# Substitutions in a minibinder against a Streptomyces GerMN domain-containing protein

The binder covered a mixed surface on a GerMN domain-containing protein from Streptomyces: one side of a helix, a loop bearing a tryptophan, and neighbouring strands lined with polar side chains. The 86-residue minibinder met this surface with its first and third helices.

Target sequence: MTRPRTALTCCVLALAAVGCGIRPTGVTAGGTAPSGISKSMRIYFVSDTGLRGVSRPGTKVDHFQLAYRLLLNGPTEEERADGLANLVRPDKWLNVTAHHGNVTVRTPGYTAESPGDQSTGQLVCTFARAEVLLHGTRPDKVQVTFVTGKERAGPYQCQQFLSN

Starting binder: DLEDFMEEIREDFMELMKVDKKDKKEIKKNMKKAKKLYKKYKKKAKKFIKEHGDGELDDEEKEELMDYLKNSYYTVMLYLEELLNQ

Modelled complex:
């Protein structure tokens, strides 16, 4: 989305490379200003009061598999001391694709059968955030479906796991 | 069909993750094999799409297959890179 008014202003040199920018990490923001630190990747972990998203600002997430790796790395020592935990079990073969905000998680070894399952919520919310950053999909339009063999679970939305 | 082809892709890439975690030479060799396997499957996936035409695959399914292949490659490379860096 190249809408910077600066590009129009810099027509004098006619160099399209003038800081149009560069690779944002999937970019995008549903908010009013893309300022601030809140546009970074968030990874969702479990706490005593439900799911909690924590930022990973130092890592550019440019595909779903990296978001999954960050989730599997778990909370930092400080985050664990603050009560965060990771309930997602490793699945080397989890493969995530998306089309028009419909995120498909293919996993031969994982079954996400219940919306109340906290590990399912971790996956849904983490991948929904990644979809927002990667493709600019509105957060309330992201739907996540799990596919295991011939079985399907979902679609789910992250807010289903955050309402308490 | 599409699901069987995706399973074939998964099985072949999974084999490249079977390495001695302390053998950096084997890990780097398998990273090279993963790149070759990705190139091989790009050709096979395009052939699969042509052979199954619009009668069996819609445009969304064709895009999903190519993304699934790319993500399978990323999965292997991320894992092997992590092993190299401990």
């Amino acid at each position: 989305m190249t809408r910077p008014r600066t590009a129009l202003t810099c027509c004098v040199l006619a160099l399209a490379a003038v800081g149009c920018g560069i690779r944002p990490t999937g970019v995008t923001a549903g908010g009013t200003a893309p300022s601030g630190i809140s546009k970074s990747m968030r990874i969702y972990f479990v706490s005593d009061t439900g799911l909690r998203g924590v930022s990973r600002p130092g890592t550019k997430v440019d595909h779903f598999q990296l978001a999954y790796r960050l989730l599997l790395n778990g909370p930092t020592e400080e985050e664990r001391a603050d009560g965060l935990a990771n309930l997602v079990r490793p699945d080397k073969w989890l493969n995530v694709t998306a089309h028009h905000g419909n995120v498909t998680v293919r996993t031969p070894g994982y079954t996400a059968e219940s919306p109340g399952d906290q590990s399912t919520g971790q996956l849904v919310c983490t991948f929904a955030r990644a979809e927002v950053l990667l493709h600019g999909t509105r957060p309330d339009k992201v739907q996540v479906t799990f596919v295991t063999g011939k079985e399907r679970a979902g679609p789910y939305q992250c807010q289903q796991f955050l309402s308490n | 069909d599409l699901e069987d082809f995706m399973e074939e892709i998964r099985e072949d890439f999974m084999e490249l993750m079977k390495v001695d975690k302390k053998d950096k030479k084997e890990i780097k060799k398998n990273m090279k094999k993963a790149k070759k396997l990705y190139k091989k499957y790009k050709k096979k996936a395009k052939k699969f799409i042509k052979e199954h035409g619009d009668g069996e695959l819609d445009d969304e399914e064709k895009e999903e297959l190519m993304d699934y292949l790319k993500n399978s490659y990323y999965t292997v490379m991320l894992y092997l890179e992590e092993l190299l860096n401990q």

All structures and binding outcomes here were computed, not measured. Each variant was made from, and compared with, the parent sequence, meaning the best design up to that point. Substitutions always refer to the binder.

## 1. R10I

R10I ranked lower than the parent sequence. In helix 1, the arginine had rested against target W93 and P108, whereas the variant could not be placed reliably. A shorter, branched side chain may not reach those rings as well.

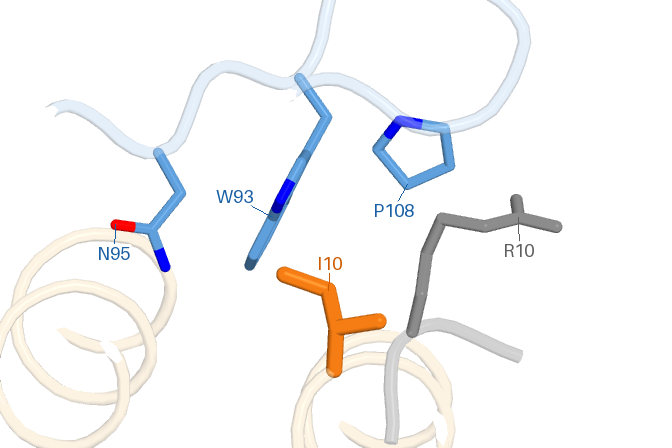
R10I near target W93, N95 and P108, with the old side chain gray, the new one orange and target residues blue. Dashes in these pictures mark polar contacts in a single prediction; the text counts only contacts that most of the models share.

## 2. Y74N + L78G

Y74N + L78G underperformed in silico. Both original helix 3 residues had touched target H63 and Q65, and the leucine also reached L66. No dependable complex emerged, perhaps because too little bulk remained to cover the target helix.

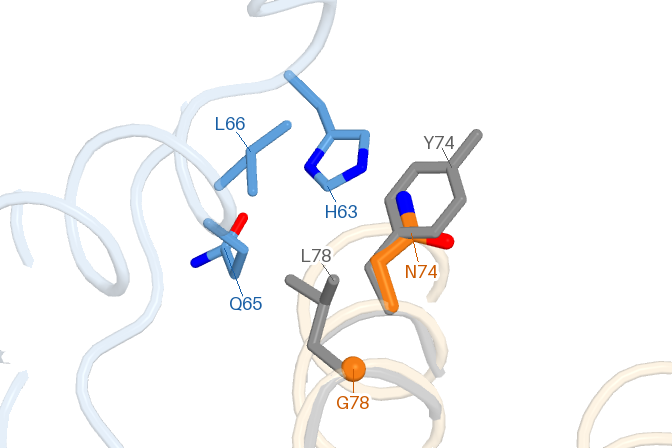
L78G and Y74N, overlaid on the parent's pose beside target H63, Q65 and L66.

## 3. E3F + F13W

E3F + F13W gave a far poorer predicted binder. In helix 1, E3 had formed a salt bridge with target R106, while F13 only grazed target W93. Phenylalanine cannot keep that charge pair, but with the binding geometry uncertain, the bulkier tryptophan could also have been responsible.

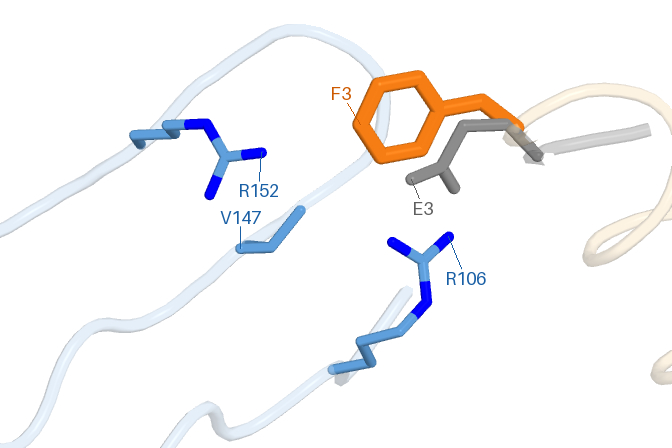
E3F with target R106, V147 and R152.

## 4. E60S + N71F

E60S + N71F was less likely to bind, by the model. Binder E60 had touched target H99. Binder N71, midway along helix 3, had contacted target Q65 and hydrogen-bonded to N95 and the V96 backbone. A phenyl ring cannot make those bonds, which may be why no convincing arrangement was found.

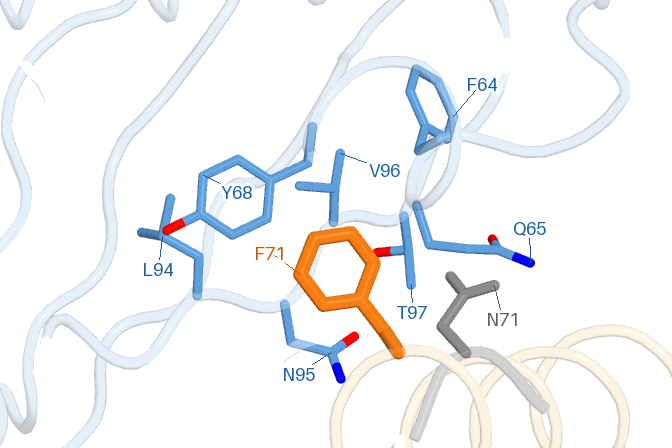
N71F among target Q65, N95, V96 and their neighbours.

## 5. F13N + Y74V

F13N + Y74V ranked higher and became the parent sequence. Binder N13 sat against target W93 more fully than phenylalanine had, and binder S72 gained contact with that ring too. The valine kept target H63 but lost Q65. Smaller side chains may have let the binder settle around the tryptophan, though neither substitution was tested alone.

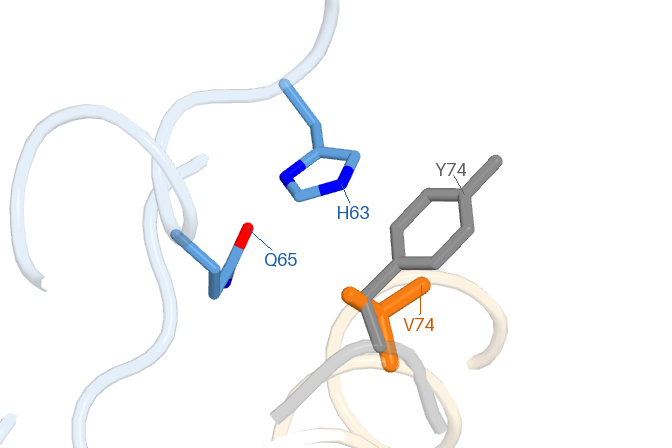
Y74V beside target H63 and Q65.

## 6. M6A + E63L + E64R

M6A + E63L + E64R ranked far lower. Binder M6 had leaned on target R106, binder E63 had hydrogen-bonded to target H99, and binder E64 had touched target T97 and paired with R106. The variant's placement was unreliable. Putting arginine opposite arginine plausibly added repulsion to the loss of those interactions.

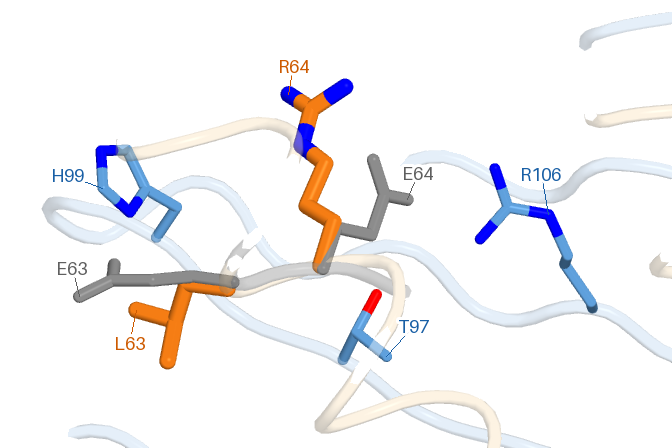
E64R and E63L, superimposed on the parent's pose near target T97, H99 and R106.

## 7. N13L + E64G + E82W

N13L + E64G + E82W underperformed heavily in silico. It altered a contact with target W93 and removed the glutamates that paired with target R106 and R69. No trustworthy complex was predicted, possibly because helix 3 lost a charged anchor toward each end. Glycine also tends to destabilize helices.

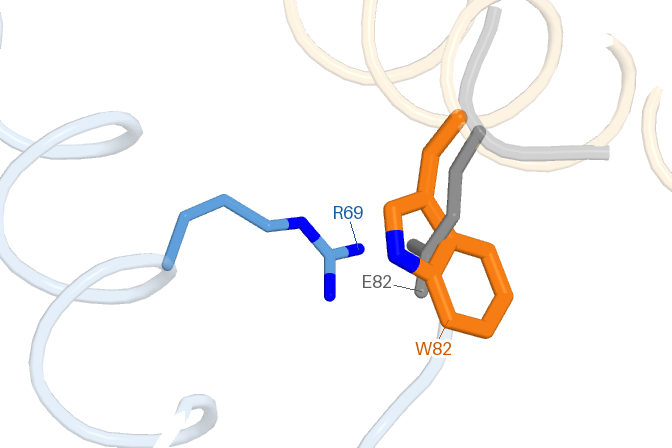
E82W, laid over the parent's pose next to target R69.

## 8. R10I + N71T

R10I + N71T was much less likely to bind, by the model. The arginine had lain against target W93, while the asparagine had touched target Q65 and bonded to the V96 backbone. The new contacts were unresolved. R10I had already hurt on its own, and threonine may have been too short to keep the backbone bond.

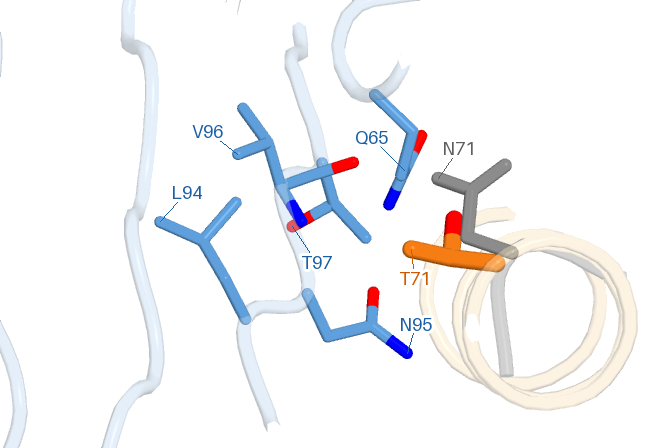
N71T, overlaid on the parent's pose near target Q65, N95 and V96.

## 9. M17Y + Y68H

M17Y + Y68H made a much poorer predicted binder. Binder M17 had touched target K92, and binder Y68 had spanned target N95 and R106, with a backbone hydrogen bond to N95. Histidine might cover those strands less well, but no reliable structure was available to check this.

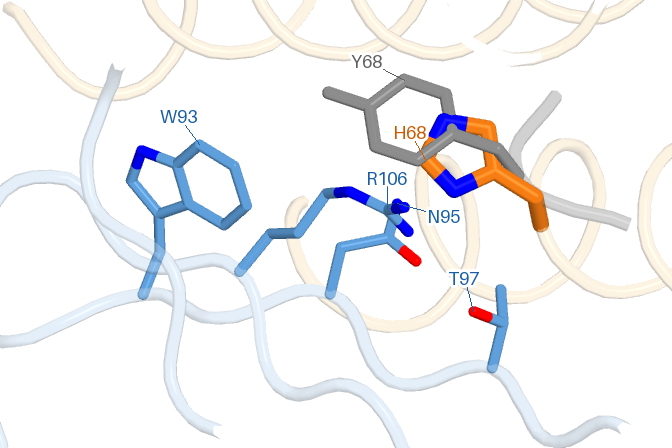
Binder Y68H with target W93, N95, T97 and R106.

## 10. D67S + T75I + L78F

D67S + T75I + L78F ranked far higher and became the parent sequence. Where leucine had touched only target Q65, binder F78 lay across target H63, Q65, L66 and R69. Binder I75 gave up threonine's hydrogen bond to the target L94 backbone, but kept W93 and added Q65 and N95. Binder S67 met target T97, which aspartate had only brushed.

Nearby, binder Y68 gained contact and a hydrogen bond with target W93, and binder N71 traded its contact with target Q65 for a bond to N95. Broader nonpolar coverage by helix 3 is a reasonable explanation, although the credit belongs to the three substitutions together.

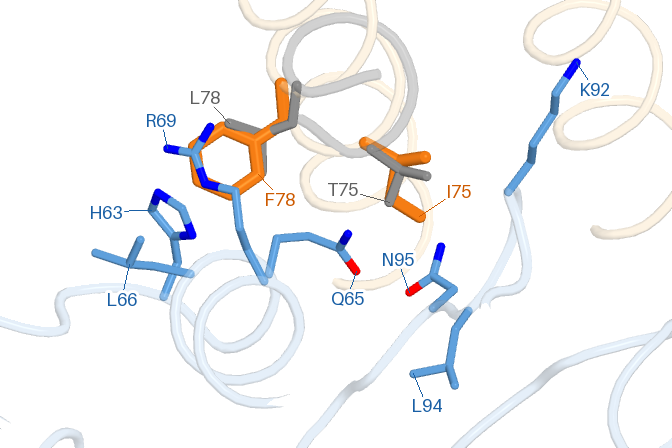
T75I and L78F with target residues including H63, Q65, L66, R69 and N95.

## 11. E3K + R10D + N71D

E3K + R10D + N71D was far less likely to bind, by the model. It reversed the charges facing target R106 and the W93/P108 patch, and replaced the amide that had bonded to target N95 and V96. The binder could not be positioned with confidence. Repulsion from target R106 and lost contacts could both have contributed.

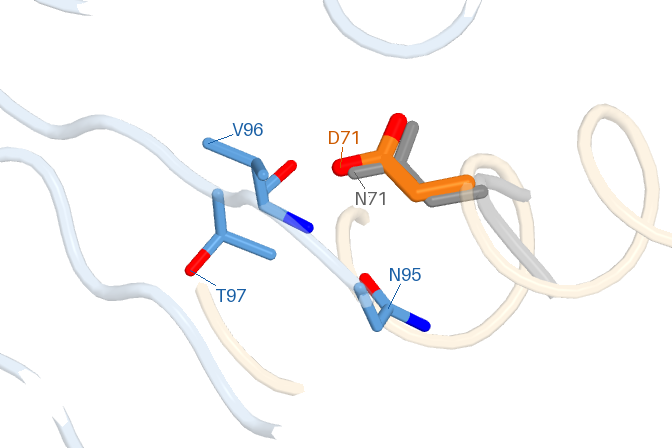
N71D, superimposed on the parent's pose beside target N95, V96 and T97.

## 12. N71E

N71E outperformed the parent sequence in silico and was carried forward. Asparagine had hydrogen-bonded to target N95 and the V96 backbone. Glutamate stayed in contact with both but bonded to target Q65 instead. Its extra length probably helped it reach the glutamine's amide, a good hydrogen-bond donor for a carboxylate.

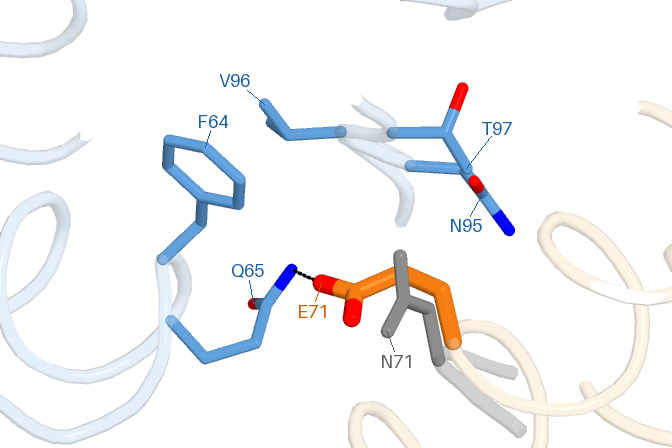
N71E among target F64, Q65, N95, V96 and T97.

## 13. S72T

S72T ranked far lower. Like serine, threonine touched target W93 and hydrogen-bonded to N95. Elsewhere, binder M17 gained target W93 and binder R10 lost target P108. These small shifts do not explain so large a drop. The added methyl may have crowded the site or suited helix 3 poorly.

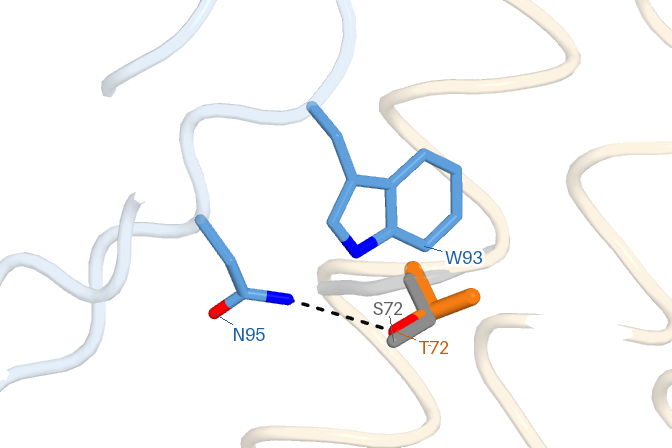
S72T beside target W93 and N95.

## 14. E64A + E71K + F78L

E64A + E71K + F78L was a far poorer predicted binder. It removed the acid bonded to target T97 and R106, swapped the partner of target Q65 for a positive side chain, and gave up the ring covering the target helix. With no credible complex, these effects could not be separated.

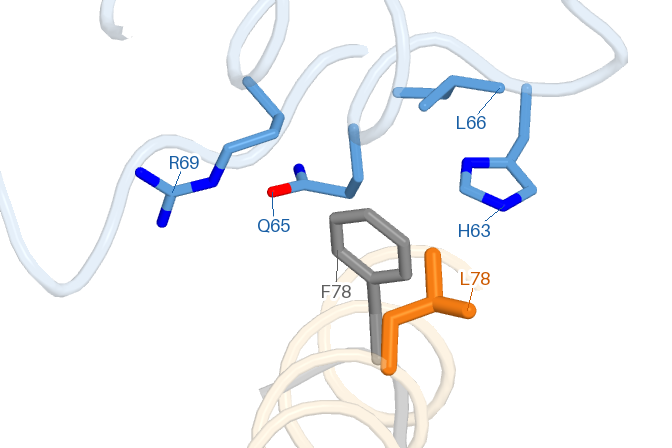
F78L, overlaid on the parent's pose against target H63, Q65, L66 and R69.

## 15. R10I + E64N + F78N

R10I + E64N + F78N underperformed by a wide margin in silico. The original residues had engaged the target's W93/P108 patch, its T97/R106 pair and its helix, respectively. The variant's binding mode was uncertain, but asparagine offers neither glutamate's charge nor phenylalanine's broad face.

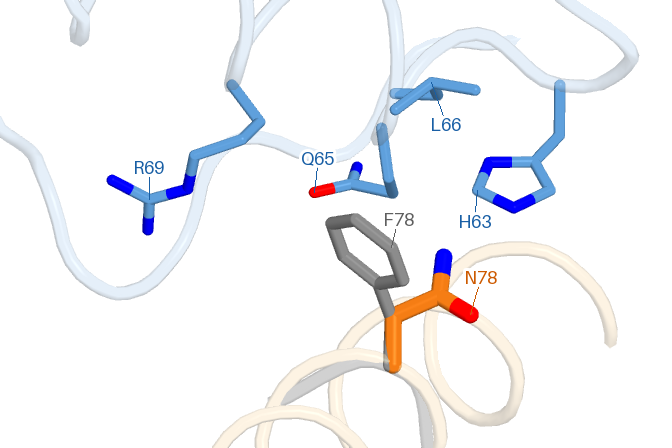
F78N, laid over the parent's pose near target H63, Q65, L66 and R69.

## 16. R10Q + E71G + I75F

R10Q + E71G + I75F ranked much lower. Glutamine kept target W93 but lost P108, and glycine was left with only a backbone hydrogen bond to target Q65. Binder F75 kept target Q65 and W93, lost N95, and reached the target's Y68, K92 and L94. Meanwhile, binder E82 lost its salt bridge to target R69. The ring's wider reach apparently did not offset these losses, and it may have displaced the helix.

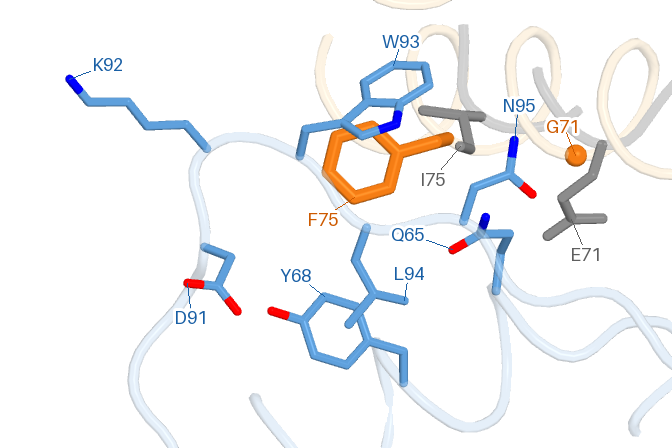
I75F and E71G with target residues including Q65, Y68, K92, W93 and L94.

## 17. E71S + S72F

E71S + S72F was much less likely to bind, by the model. The glutamate had bonded to target Q65, and the original serine had touched target W93 and bonded to N95. No reliable placement emerged. Serine was probably too short at position 71, and a large ring at 72 would fit the crowding suspected with threonine.

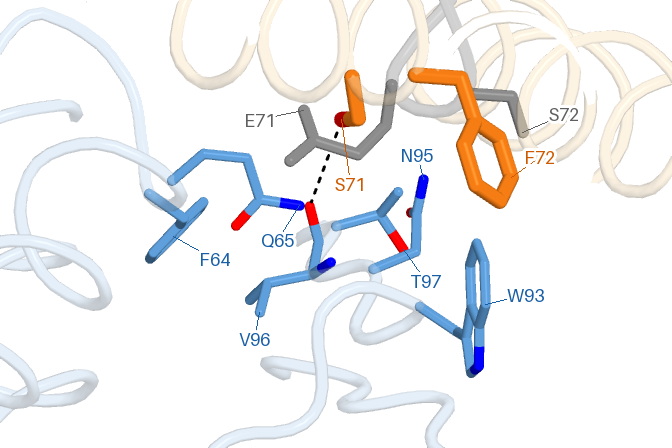
E71S and S72F near target Q65, W93, N95 and V96.

## The resulting design

The best design was variant 12, which carried F13N + D67S + N71E + Y74V + T75I + L78F. It ranked far higher than the starting binder, and its interface was predicted with confidence.

Final binder: DLEDFMEEIREDNMELMKVDKKDKKEIKKNMKKAKKLYKKYKKKAKKFIKEHGDGELDDEEKEELMSYLKESYVIVMFYLEELLNQ

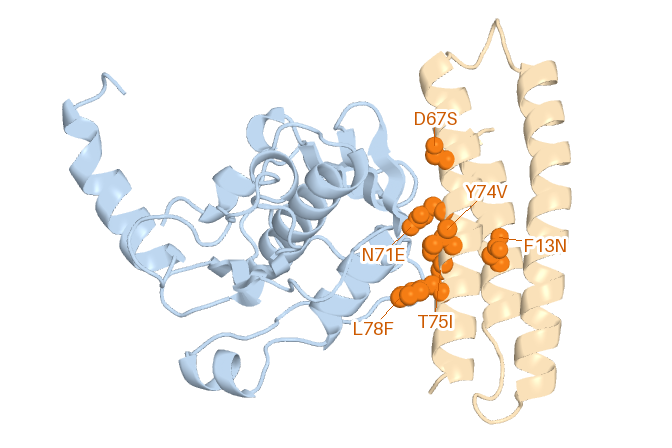
The final complex, with the target pale blue, the binder pale orange and side chains that differ from the start as orange spheres.

## What this target wants from a binder

The predictions favored nonpolar coverage of the target helix and the adjacent loop: a compact valine at binder position 74, isoleucine at 75 and phenylalanine at 78. Around target W93, they favored binder R10, N13, M14, Y68 and a small S72. Along the target strands, polar partners suited the surface, with binder E63 bonding to target H99 and binder S67 beside target T97. Glutamates at binder positions 64 and 82 paired with target R106 and R69, while one at 71 bonded to target Q65.

The clearest evidence came from single substitutions, which favored arginine over isoleucine at 10, glutamate over asparagine at 71, and serine over threonine at 72. Less directly, the combined variants argued against removing or reversing the acids facing the target's arginines, replacing binder Y68 with histidine, or shrinking position 78.